The binder covers a patch of the GCN5 N-acetyltransferase from Bifidobacterium psychraerophilum where largely hydrophobic strands run beside a helix, bordered by loops that carry charged side chains. All structures here are computed, and every change in binding reflects a model's assessment of the interface rather than a measurement.

Target sequence: MGSNRTERLLLSRPTVDDLDVVHKLHADPRVWTHLPQGRHTSLEESRSMLKGWITDWDHEGIGYWIIRDLNEAFVGVGGIRMRHGCWNIYYRLAPEQWHHGYATEIARKALSTAHSLHPNMPVIINVLERNTASVRVAAHLGLLLVARDEDGSAANAERCIYADRPVEQSLVDAFLS

Starting design, a 66-residue minibinder: MTDAEIIERLFDYLRENFPQVIPAESLEYSREVFTSAPDLELVRERLALNVEYFARLAAREAAAAR

Here is the predicted structure of the unmutated complex.
Amino acid sequence: MGSNRTERLLLSRPTVDDLDVVHKLHADPRVWTHLPQGRHTSLEESRSMLKGWITDWDHEGIGYWIIRDLNEAFVGVGGIRMRHGCWNIYYRLAPEQWHHGYATEIARKALSTAHSLHPNMPVIINVLERNTASVRVAAHLGLLLVARDEDGSAANAERCIYADRPVEQSLVDAFLS
Amino acid sequence: MTDAEIIERLFDYLRENFPQVIPAESLEYSREVFTSAPDLELVRERLALNVEYFARLAAREAAAAR
């Protein structure tokens, strides 16, 4: 169903052996410029997150990928995850791998995988408005803005929900809470 | 004007004015999915948010091209 590659990337399900690359990525302040308080400050925080990703695969047969280039150099993580009855797209790339169009390539693969698995289930991405690179990725995939948090604090920073179809307000509220 | 007529005009407007922001194929797929939904008032409300959003992305595209 979901293939294990894109044009330039190799996609694999996460294992406990991926902890070090996942932690290095999520502890890097450069990947948290838009949301500094999200940065992981302990290995245990990353281990807990990785365990959740592995559990998703065990239960759903799909989840976020560990992503490497064709030379097997680490690129990042990303894919789809079931959240609130929807597919949620996520990706995070190592700073050394930015500016190659990989985010769009990963997100497009995530979107097509979601459509292949459950074509009627909404696919969403939750993005801070100031993360203009991710906003552009959503637009290139044809995801439309379906909600924004107009009363956001600095911590919420005007979160925007983009989706491939209309979603009910109760779902929007769950993602913005 | 009905919600259906407004929605069609909004999709036409986005297609005509922001081809640099969203591929036409992607927008037409979104049109098909959104217009098939049962609650057209909700669709109209969601879609209207996209006029400002696309305008901001188009401005960024123009700035990056310089």

The binder meets this patch mainly through its second and third helices. Each mutant is made from, and compared with, the best design so far, called the parent.

Do V33I and L47A together weaken the predicted interaction with the target?

Result: No, it is predicted to tighten. In binder helix 2, Ile33 rests against the target's Arg165, as valine does. In helix 3, Leu47 only grazes the target's Leu144, and alanine makes no lasting contact. Elsewhere, binder Ser26 and Tyr29 gain hydrogen bonds to target Arg108 and His115, while binder Arg46 loses those to Val167 and Gln169. A resettling of the interface may explain the gain, but neither substitution can be credited alone. This mutant becomes the parent.

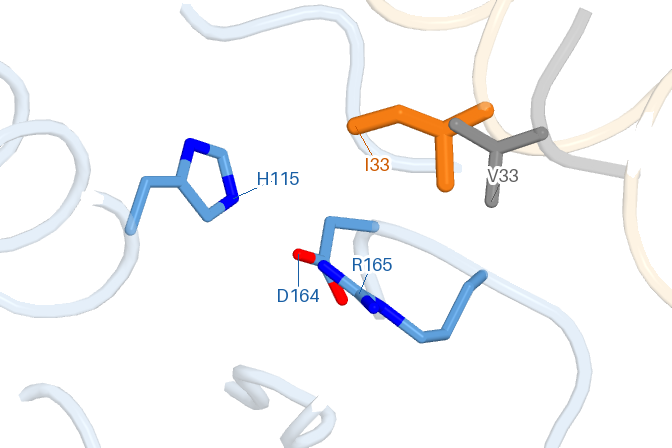
V33I near target His115, Asp164 and Arg165, with the old side chain gray, the new one orange and target residues blue. Dashes in these pictures mark polar contacts in a single prediction; the text counts only contacts that most of the models share.

What is the predicted verdict on R56Y: tighter, looser or the same?

Result: Much looser. Arg56, in binder helix 3, forms a salt bridge with the target's Glu129, though it also lies near the like-charged Arg148. With tyrosine, the model cannot place the binder reliably. The lost charge pairing, or an ill-fitting ring, probably outweighs any relief from repulsion. The parent stays.

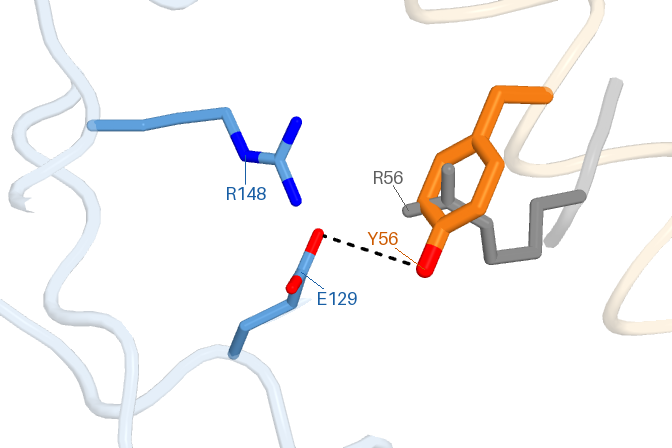
R56Y beside target Glu129 and Arg148.

Is predicted binding preserved in the S30Y, E61L mutant?

Result: No, it falls sharply. In the parent, Ser30 of helix 2 hydrogen-bonds to the backbone of target Gly142, and Glu61 of helix 3 pairs with target Arg136. The mutant has no dependable docked arrangement. Tyrosine may be too large so near the target's backbone, and leucine cannot form a salt bridge; either could be responsible. Both are dropped.

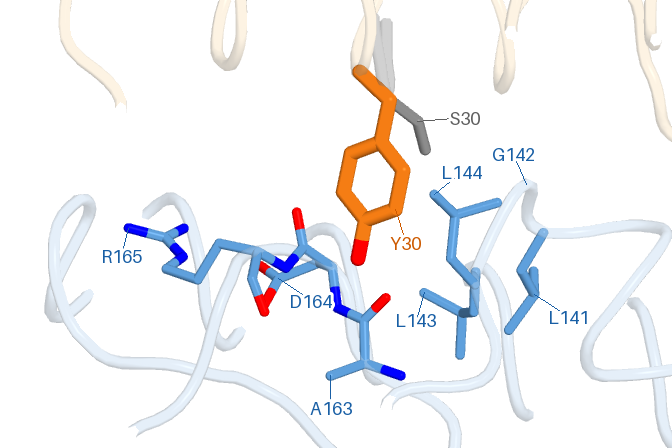
S30Y laid onto the earlier design's pose, with target Leu141 to Leu144 and Ala163 to Arg165.

Where does the Y29S, R46H mutant land relative to the parent?

Result: Far below it in predicted binding. Binder Tyr29, in helix 2, both packs against and hydrogen-bonds to target His115. Binder Arg46, in helix 3, lies on target Val146 and bonds to its backbone. Serine probably cannot reach as far as tyrosine, and a rigid histidine may fit poorly, but the mutant's placement is too uncertain to tell. Neither is kept.

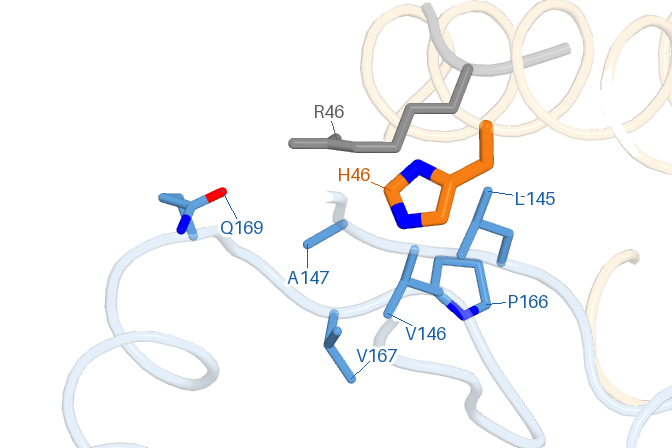
R46H among target Leu145, Val146, Ala147, Pro166, Val167 and Gln169.

Could I22V with P23L boost the binder's affinity?

Result: No, the prediction is a steep loss. Both positions lie in the binder loop before helix 2. Ile22 brushes target Ala139 and Gly142, while Pro23 sits against His140. The mutant yields no trustworthy complex. Proline restricts backbone motion, so replacing it may loosen the loop, although the shorter valine could also contribute. The parent is retained.

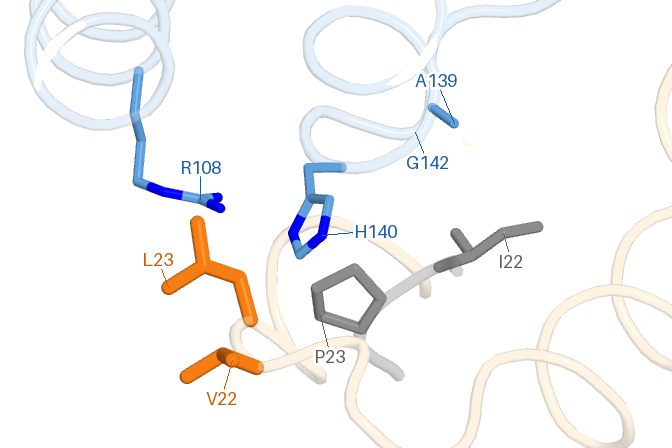
P23L and I22V laid onto the earlier design's pose, near target Arg108, Ala139, His140 and Gly142.

Are L40I and R60Q worth making?

Result: Probably not; binding is predicted to fall. Both sit in binder helix 3. Leucine and isoleucine at position 40 alike skim target Pro166. Arg60 packs against target Thr132, whereas the shorter, neutral glutamine only grazes Thr132 and Arg136. That lost packing is a plausible but untested cause. The pair is set aside.

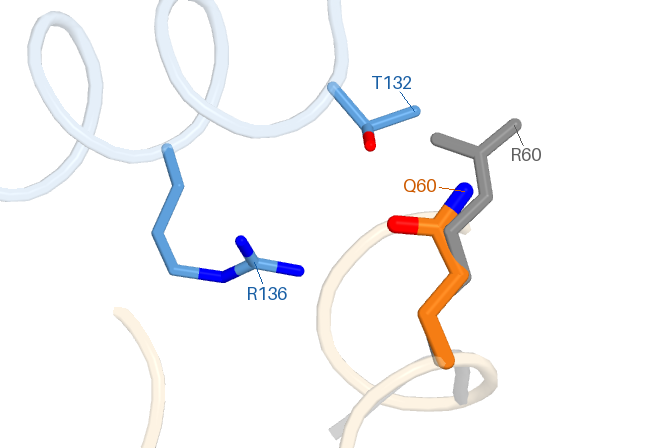
R60Q next to target Thr132 and Arg136.

Do F34E and E61K weaken the predicted interaction?

Result: Yes, severely, and no convincing binding mode remains. Phe34, in binder helix 2, nestles among target Leu144, Asp164, Arg165 and Pro166. Glutamate would put a charge in place of that broad hydrophobic contact, while Lys61 would turn the attraction to target Arg136 into repulsion. Either could account for the loss, and neither is carried forward.

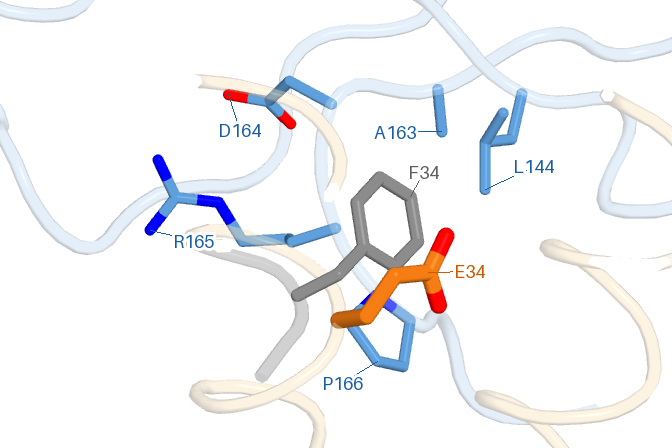
F34E laid onto the earlier design's pose, with target Leu144 and Ala163 to Pro166.

Is Y53D predicted to bind tighter, looser or the same?

Result: Far looser. Tyr53, in binder helix 3, spans target Val135, Ala139, Leu145 and Tyr162 and hydrogen-bonds to the backbone of Leu143. Aspartate touches only Leu145 and Tyr162, forming a hydrogen bond with the latter. A small, charged side chain probably suits this largely hydrophobic spot poorly. The parent stands.

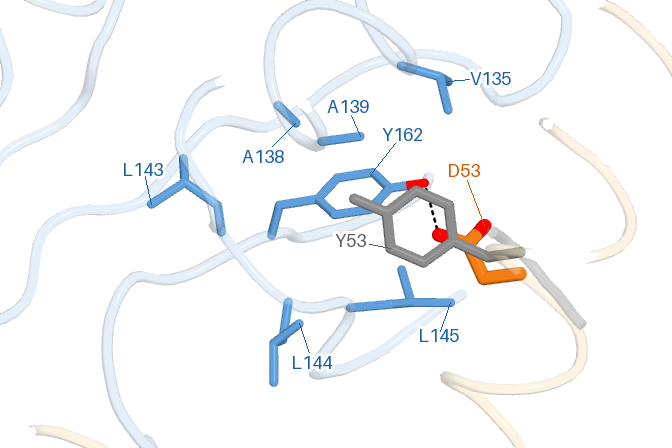
Y53D among target Val135, Ala138, Ala139, Leu143, Leu144, Leu145 and Tyr162.

Is predicted binding preserved with R46Q and Y53H?

Result: Preserved and improved. Binder Gln46 keeps arginine's packing on target Val146, adds Pro166, and bonds to the backbone of Val167 instead of Val146. Binder His53 packs against Leu145 and Tyr162 and hydrogen-bonds to Tyr162. These are the same contacts aspartate makes, so histidine's ring and lack of negative charge may be what matters, though Gln46 could equally supply the gain. Elsewhere, binder Ser30, Leu42 and Leu49 gain packing, while Ser26 loses its hold on target Arg108 and Leu141. This mutant is the new parent.

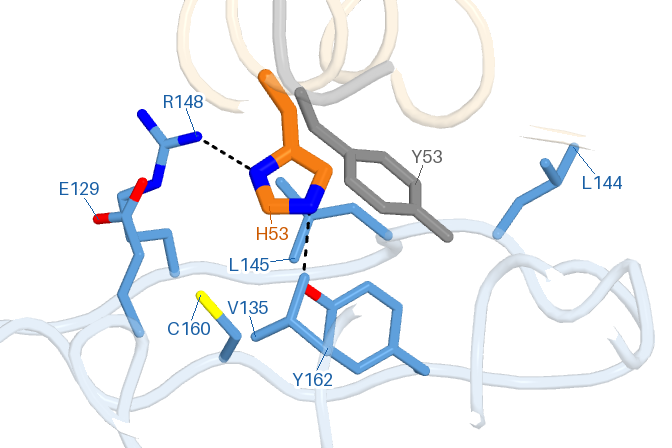
Y53H with target Glu129, Val135, Leu144, Leu145, Arg148, Cys160 and Tyr162.

Where does A47L land relative to the parent?

Result: Above it in predicted binding. The substitution restores the original leucine in binder helix 3, again just brushing target Leu144. Binder His53 picks up packing on Glu129, while Leu49 and Asn50 lose some on Leu145 and Leu144, respectively. These small shifts do not clearly explain the gain, but the outcome suggests that alanine was not behind the first mutant's improvement. Leu47 joins the parent.

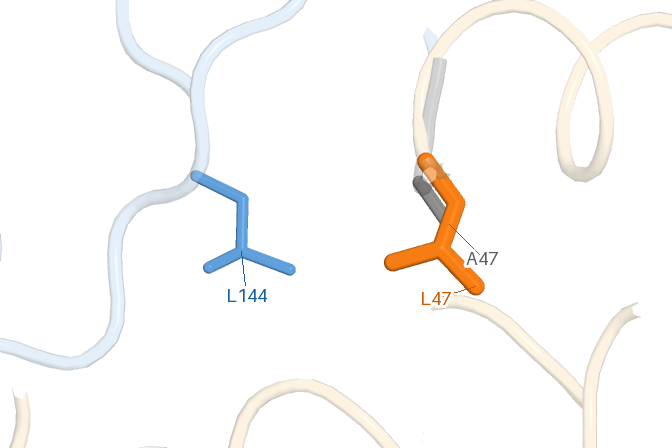
A47L beside target Leu144.

Could L27V raise affinity for the target?

Result: No, a large drop is predicted. Leu27, in binder helix 2, makes only glancing contact with target Leu144, and valine makes no consistent contact. So small a difference hardly explains the loss. Valine, which branches close to the backbone, may destabilize the helix or the binder's own packing. Leucine stays.

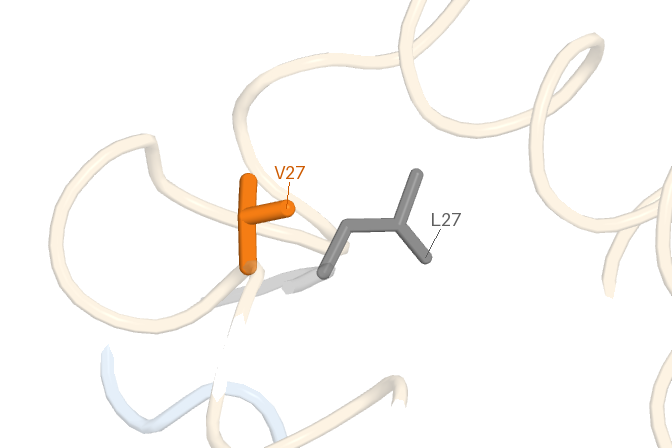
L27V, with the old binder laid onto the new pose and no target residue close enough to draw.

Is D39R worth making?

Result: Not for binding; essentially no change is expected. Asp39, in the binder loop before helix 3, lies near the like-charged target Glu168. Arginine turns that into a salt bridge, but at the edge of the interface, water may screen the charges enough that it matters little. The parent is unchanged.

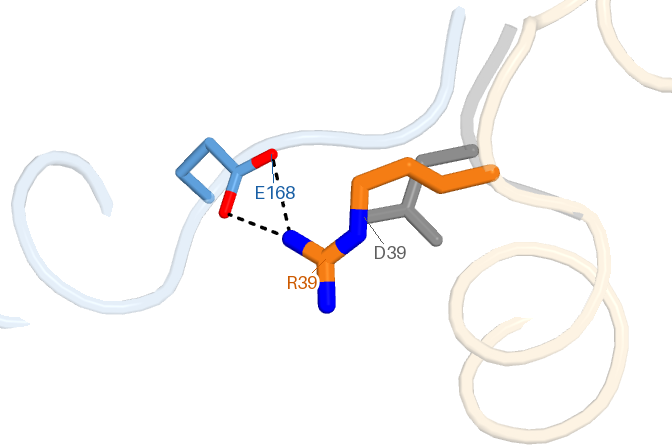
D39R next to target Glu168.

Does R60K weaken the predicted interaction?

Result: No, it is essentially unaffected. In this parent, binder Arg60 forms a salt bridge with target Glu129, bonds to its backbone and packs against Thr132. Lysine keeps only the salt bridge, suggesting that a long, positive side chain is enough here. With nothing gained, arginine remains.

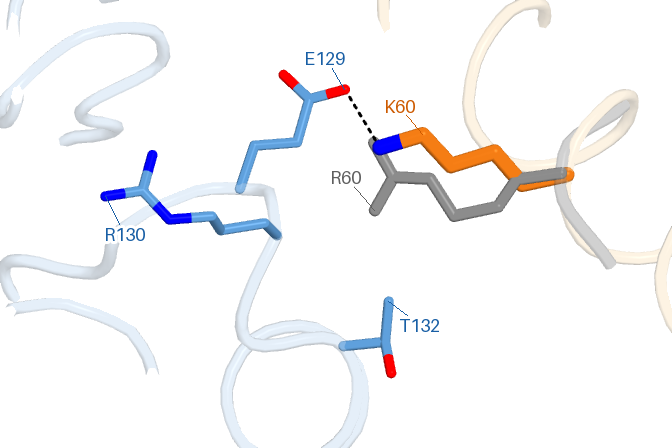
R60K near target Glu129, Arg130 and Thr132.

What is the predicted verdict on L42W with V43F: tighter, looser or the same?

Result: Considerably looser. Early in binder helix 3, Leu42 lies against target Pro166 and Glu168, and Val43 against Pro166. Trp42 trades Glu168 for Val146, while Phe43 loses steady contact. Binder Phe34 also comes off Val146, and Ser30 off Leu144. The added bulk may disturb the fit around Pro166, though which ring is responsible is unclear. Both are discarded.

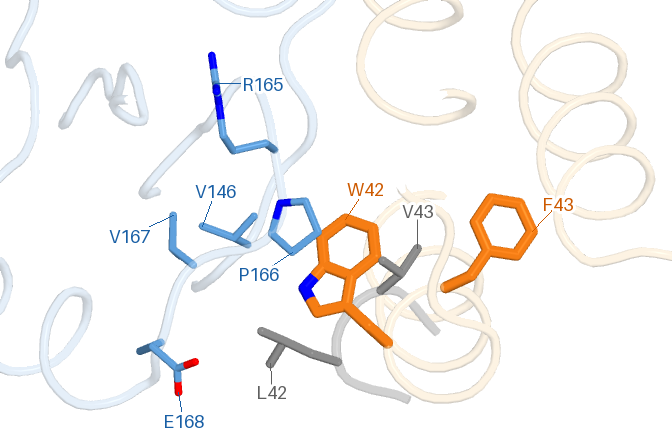
L42W and V43F with target Val146 and Arg165 to Glu168.

Is predicted binding preserved in the N50M, H53Y mutant?

Result: No, it is reduced. Asn50, in binder helix 3, hydrogen-bonds to the backbone of target Leu145; methionine packs against Leu144 and Leu145 but gives up that bond. Tyr53 bonds to the Glu129 backbone and loses histidine's contacts with Tyr162, while binder Tyr29 loses its bond to His115. Since tyrosine serves at position 53 in earlier parents, the missing Asn50 bond is a reasonable suspect, though unproven. The parent is kept.

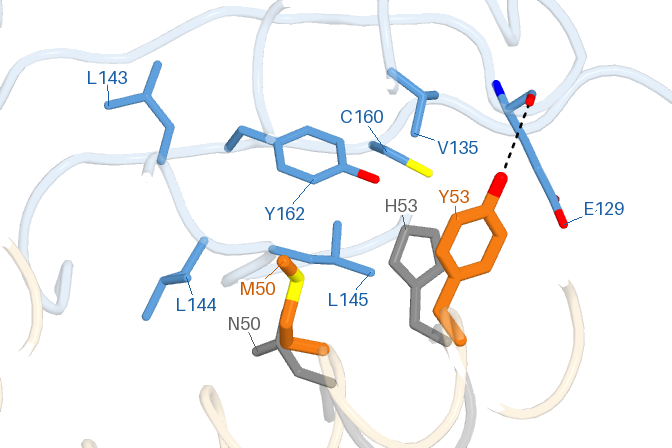
H53Y and N50M among target Glu129, Val135, Leu143, Leu144, Leu145, Cys160 and Tyr162.

The best design overall is the A47L mutant, which differs from the start by V33I, R46Q and Y53H. It is predicted to bind far better than the starting design, and its interface is modelled with confidence.

Final design: MTDAEIIERLFDYLRENFPQVIPAESLEYSREIFTSAPDLELVREQLALNVEHFARLAAREAAAAR

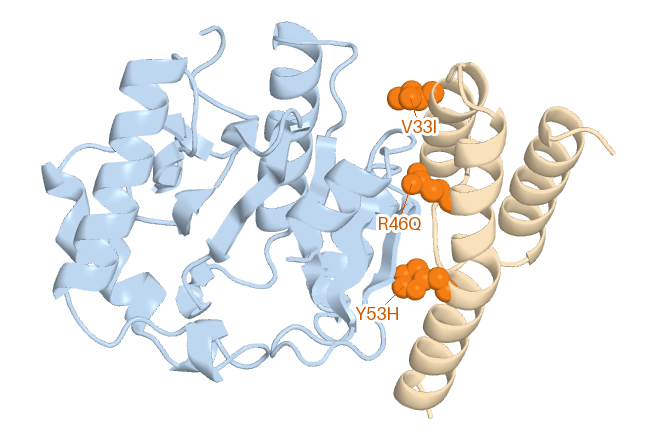
The whole final complex, with the target pale blue, the binder pale orange and side chains that differ from the start as orange spheres.

The predictions favor a binder that covers the target's hydrophobic Leu144, Val146 and Pro166 with Phe34, flanked by moderately sized aliphatic side chains at 33, 42 and 43. They favor polar side chains that reach the target's backbone: Ser30 to Gly142, Gln46 to Val167 and Asn50 to Leu145. Rings suit binder position 29, against target His115, and position 53, where histidine meets Leu145 and Tyr162. Positive charges at 56 and 60 complement target Glu129, and Glu61 complements Arg136. Many of these preferences rest on paired substitutions, so individual contributions remain uncertain.

The clearest things to avoid are aspartate at 53, tyrosine at 56 and shortening Leu27 or Leu47, despite their faint target contacts. The paired mutants also argue against extra bulk at 30, 42 and 43, a charge at 34 and altering the Ile22–Pro23 loop. An added salt bridge to target Glu168 brings no predicted benefit.